The target is an Arm DNA-binding domain-containing protein from Flavobacterium.

Target sequence: MKRKVSILFYAKRAKANVNGLVPIYTRITINGKRIELSSNRFVEISKWSTEAGKMKGNSEEARSINNHLDMLRIQIIDMQMELGLT

Starting antibody Fv, numbered sequentially along each chain: VH: EVQLVESGGGLVQPGGSLRLSCAASGFSVSEHGIHWVRQAPGKGLEWVGALFKLGLALYNSNLKSRFTISRDTSKNTVYLQMNSLRAEDTAVYYCARIEKIDDYVVFDYWGQGTLVTVSS VL: DIQMTQSPSSLSASVGDRVTITCRASESIDSYLSWYQQKPGKAPKLLIYNANNLQSGVPSRFSGSGSGTDFTLTISSLQPEDFATYYCKQRYFLLYTFGQGTKVEIK

All structures and binding outcomes here came from prediction, not measurement.

The first design, VH L54I/D103N, was predicted to bind far worse than the starting antibody. VH L54 in CDR-H2 had rested against the target's helical Q75 and D78 and hydrogen-bonded to them through its backbone, while VH D103 in CDR-H3 only grazed target G84. The variant could not be placed reliably on the target, and neither substitution could be blamed alone.

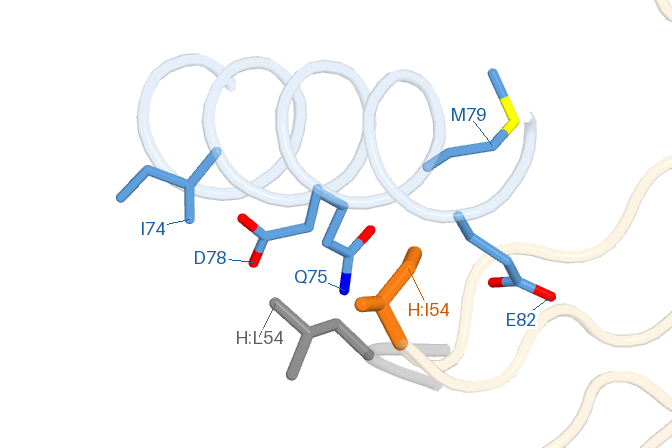
VH L54I near target Q75, D78 and M79, with the old side chain in gray, the new one in orange and target residues in blue. These views use one predicted model apiece and draw its polar contacts as dashes; a bond that most other predictions lack is treated as absent in the text.

For modelled binding, VH K53S was beneficial, and this design became the current lead. The CDR-H2 lysine had lain along target D78 and E82, forming a salt bridge with D78. Serine hydrogen-bonded to both acids and kept the backbone bond to E82, while VH I98 gained contact with E82. A small hydroxyl group could apparently stand in for a positive charge here.

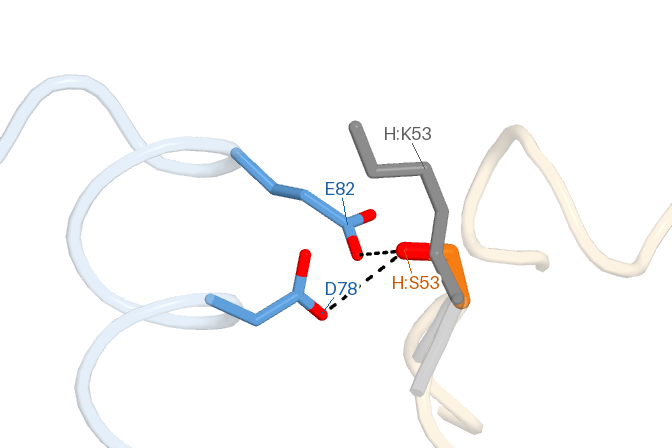
VH K53S beside target D78 and E82.

After VH F52W, the binder was expected to bind far more loosely. Tryptophan touched the same target residues as the CDR-H2 phenylalanine: M79, E82 and L83. However, the backbone hydrogen bonds from VH G33 to target E82 and from VL R91 to target R3 disappeared. The larger ring probably disturbed the fit around it.

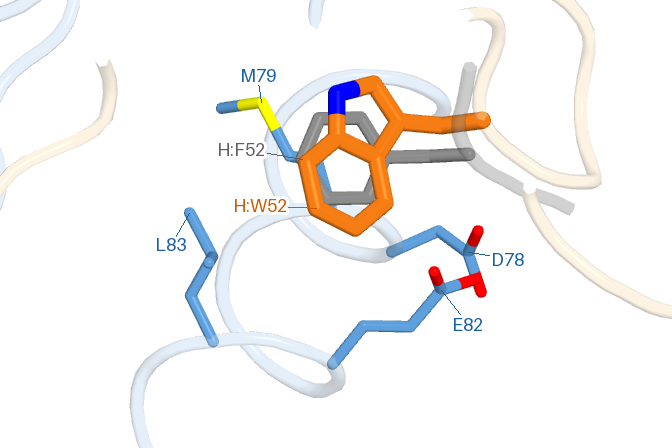
VH F52W among target D78, M79, E82 and L83.

The VL Y32W variant was predicted to bind about as well as the current lead and was not kept. Both aromatic rings at this CDR-L1 position lay against target R3, but tryptophan lacked the tyrosine's hydrogen bond to the backbone of target M1. That bond therefore seemed to matter little.

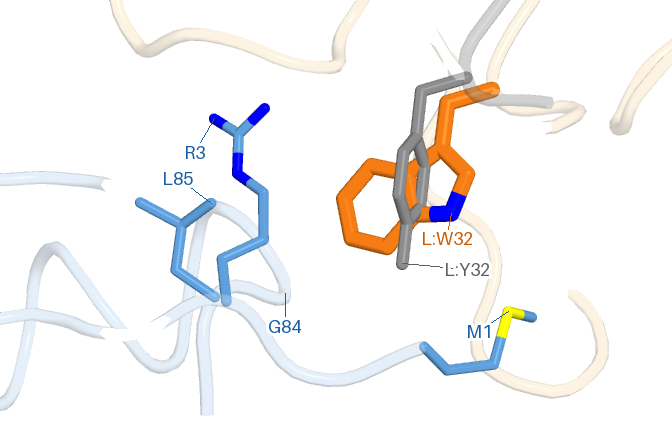
VL Y32W near target M1 and R3.

For computed binding, VL F93Y/L94I was inconsequential, and the current lead stood. In CDR-L3, tyrosine preserved the phenylalanine's contacts with target I30, K33 and I35 and added a hydrogen bond to the backbone of target R34. Isoleucine, like leucine, met target I30, I35, M79 and L83. Meanwhile VL Y92 lost its hydrogen bond to target N31, so gain and loss may have cancelled.

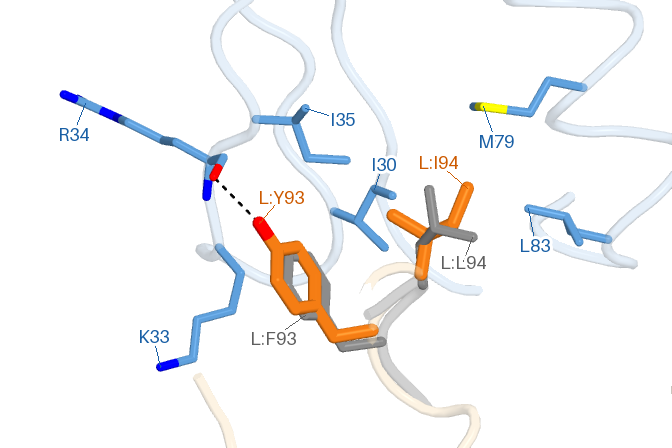
VL F93Y/L94I against target I30, K33, R34, I35, M79 and L83.

With VH L58S, predicted binding became far weaker. This CDR-H2 leucine had covered target I35, L37 and M79, a hydrophobic patch joining strand and helix. No dependable complex emerged for the variant, plausibly because serine was too short and polar to bury that surface.

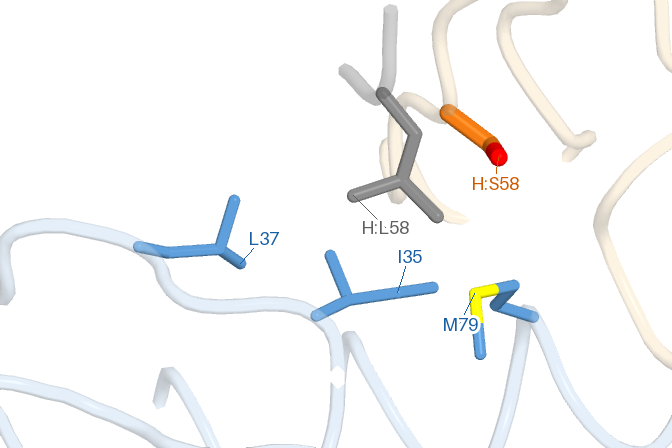
VH L58S, laid onto the earlier design's pose, near target I35, L37 and M79.

The VH V105F design also bound far worse in the model. The CDR-H3 valine had touched target L83, and phenylalanine extended this to E82 and G84. Yet VH I98 lost contact with target E82, and hydrogen bonds vanished between VH K100 and the target M81 backbone and between VL Y92 and target N31. The ring's wider reach seemed to come at the cost of crowding.

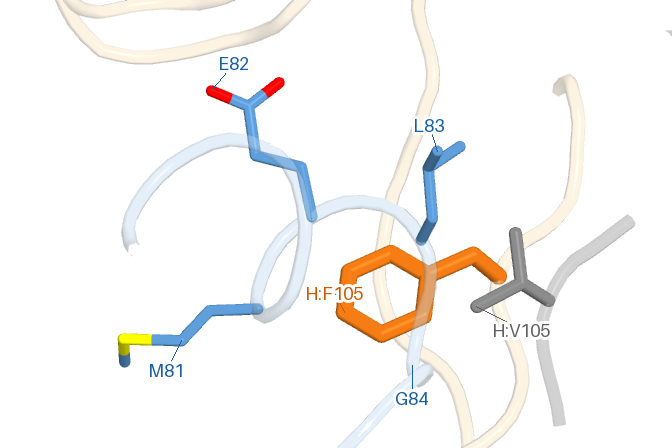
VH V105F beside target M81, E82, L83 and G84.

For predicted binding, VH L56G/VL Y92H was very harmful. VH L56 in CDR-H2 had nestled against target Q75, I76 and M79, while VL Y92 in CDR-L3 had touched target R3 and hydrogen-bonded to N31. The variant's position on the target was uncertain. Glycine would leave the helix uncovered and histidine would shorten the reach toward N31, but their effects could not be separated.

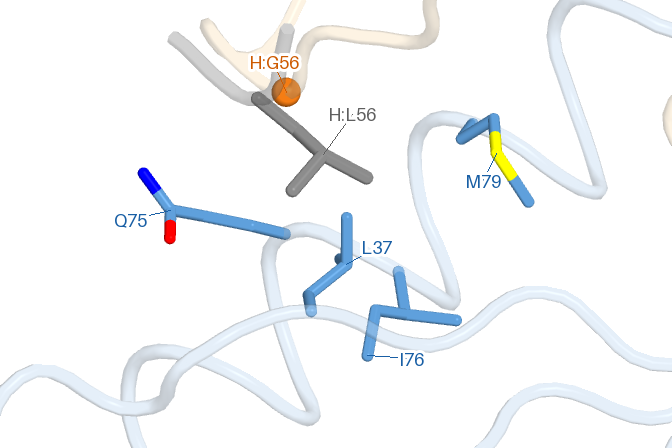
VH L56G, laid onto the earlier design's pose, near target L37, Q75, I76 and M79.

After VH V106E/VL S31N, the binder was expected to bind more tightly, and both substitutions entered the current lead. Neither position, in CDR-H3 and CDR-L1 respectively, touched the target consistently before or after. Elsewhere, VH K100 traded its hydrogen bond to target M81 for packing against it, VH I98 lost contact with target E82, and VL R91 lost its hydrogen bond to the target L83 backbone. These shifts did not explain the gain, which could not be assigned to either substitution.

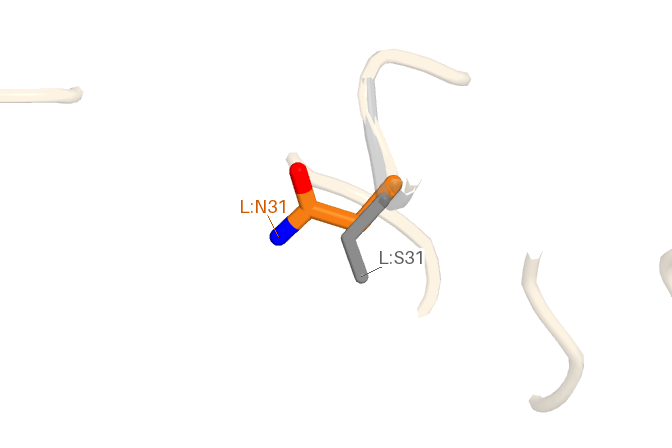
VL S31N, with no target residue close enough to be drawn.

The reversion VH S53K was computed to bind about the same, so serine stayed. Lysine restored the salt bridge with target D78 in place of serine's side-chain hydrogen bonds, and the backbone bond to target E82 persisted. Both residues apparently suited this acidic pair, and serine's earlier advantage may have depended on the surrounding sequence.

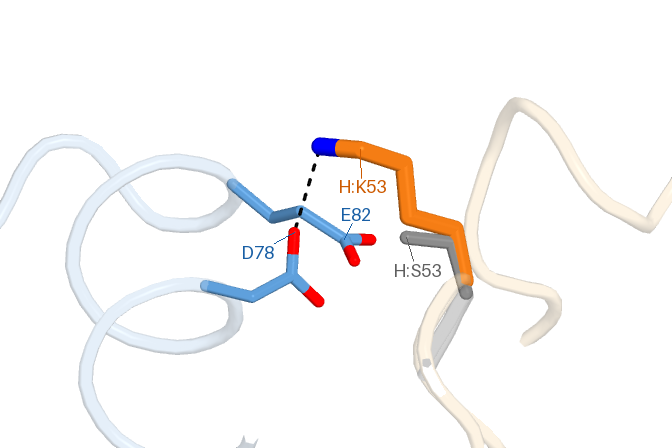
VH S53K beside target D78 and E82.

For modelled binding, VH L54I alone was harmful. Isoleucine retained the backbone hydrogen bonds to target Q75 and D78 and still lay against D78, but its side chain no longer packed with Q75. Branching closer to the backbone probably fitted the helix less well. This substitution may thus have contributed to the first design's larger decline.

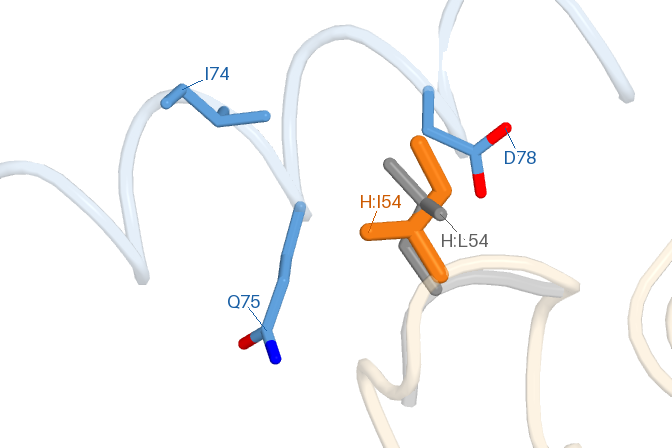
VH L54I near target I74, Q75 and D78.

After VL L94P, tighter binding was predicted, and this design became the current lead. Proline kept the leucine's contacts with target I30, I35, M79 and L83. VH S53 gained a backbone hydrogen bond to target D78, while VL Y92 packed less against target N31. Since leucine, isoleucine and proline all reached the same patch, the benefit may have come from proline stiffening CDR-L3 in a suitable shape.

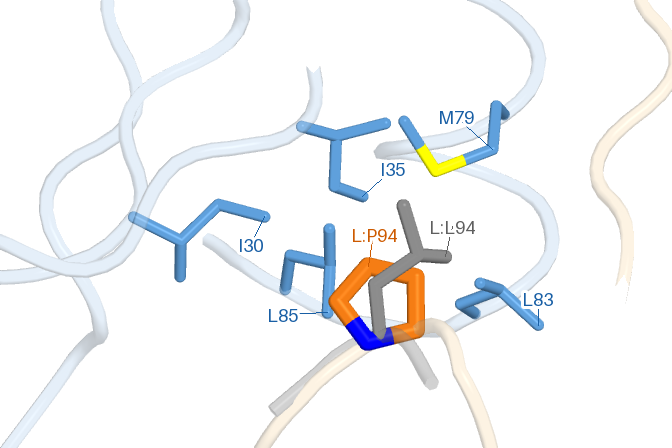
VL L94P among target I30, I35, M79 and L83.

The VH F52R variant was predicted to bind far worse. Arginine formed a salt bridge with target E82 and still touched M79, but gave up the phenylalanine's packing with E82 and L83. VH G33 lost its bond to target E82, and VH S53 its bonds to D78. Together with the tryptophan result, this suggested a site sensitive to both shape and hydrophobicity.

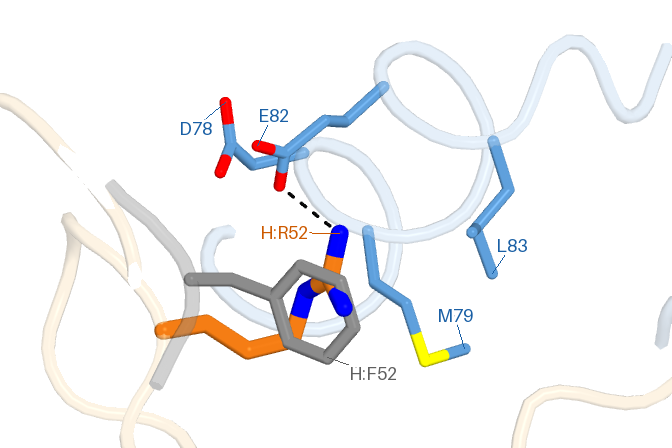
VH F52R among target D78, M79, E82 and L83.

For computed binding, VH K100E was detrimental. The CDR-H3 lysine had stretched along target M81 and E82, whereas glutamate made no lasting contact, and VL P94 also lost touch with target M79. The shorter, negative side chain was probably repelled by E82.

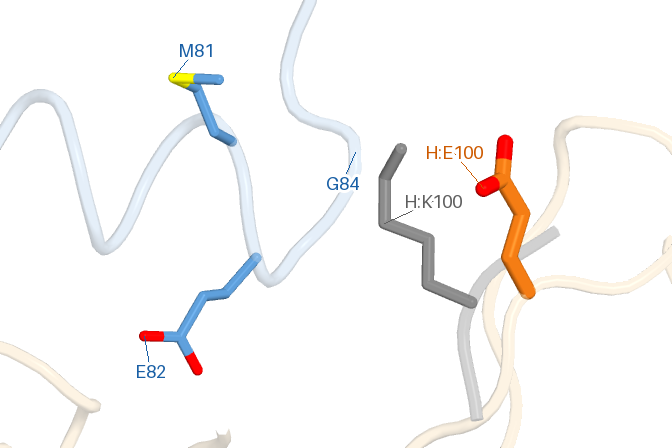
VH K100E near target M81, E82 and G84.

After VH G33D, the binder was expected to bind far more loosely. The CDR-H1 glycine had hydrogen-bonded through its backbone to target E82, and aspartate instead put a negative charge beside that acid. VH F52 lost contact with E82, and VH S53 lost its backbone bonds to target D78 and E82. Repulsion and added bulk probably both disrupted this cluster.

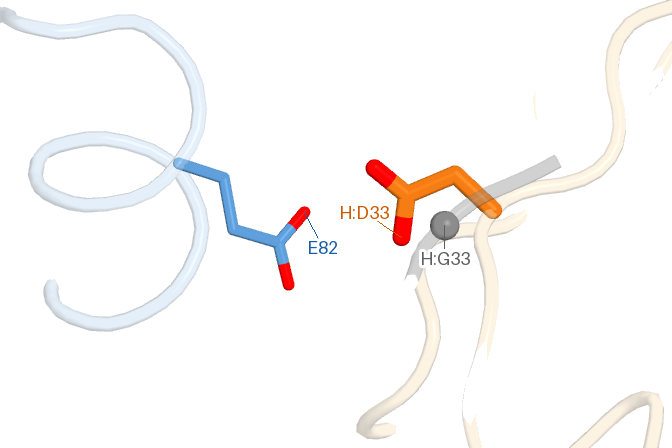
VH G33D beside target E82.

The best design overall carried VH K53S/V106E and VL S31N/L94P. It was predicted to bind far better than the starting antibody, with a confidently modelled interface.

Final sequences: VH: EVQLVESGGGLVQPGGSLRLSCAASGFSVSEHGIHWVRQAPGKGLEWVGALFSLGLALYNSNLKSRFTISRDTSKNTVYLQMNSLRAEDTAVYYCARIEKIDDYVEFDYWGQGTLVTVSS VL: DIQMTQSPSSLSASVGDRVTITCRASESIDNYLSWYQQKPGKAPKLLIYNANNLQSGVPSRFSGSGSGTDFTLTISSLQPEDFATYYCKQRYFPLYTFGQGTKVEIK

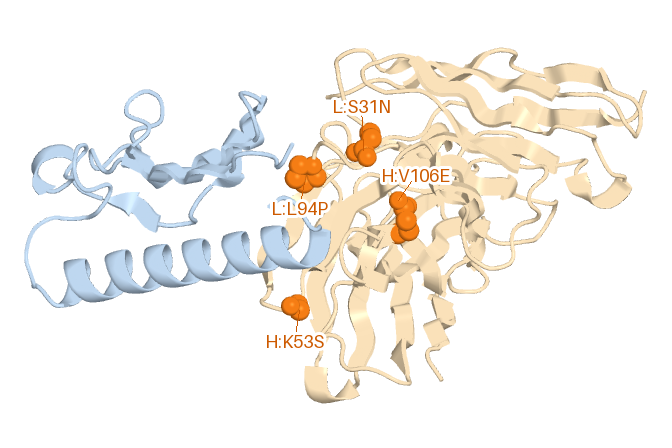
The final complex, with the target in pale blue, the binder in pale orange and side chains that differ from the start as orange spheres.

Overall, the predictions favored close-fitting hydrophobic cover for target I30, I35, L37, M79 and L83. Phenylalanine at VH 52, leucine at VH 58, valine at VH 105 and proline at VL 94 supplied it, alongside an aromatic ring at VL 93. Leucines at VH 54 and VH 56 followed the helix near target Q75, although VH 56 was never tested alone.

Around target D78 and E82, the predictions favored hydrogen-bond donors and room for the backbone to approach: glycine at VH 33, serine or lysine at VH 53, and lysine at VH 100. Near target R3, VL 32 accepted either tyrosine or tryptophan. They disfavored acids near target E82, larger rings at VH 52 or VH 105, isoleucine at VH 54, and charged or small polar replacements for the hydrophobic residues at VH 52 and VH 58.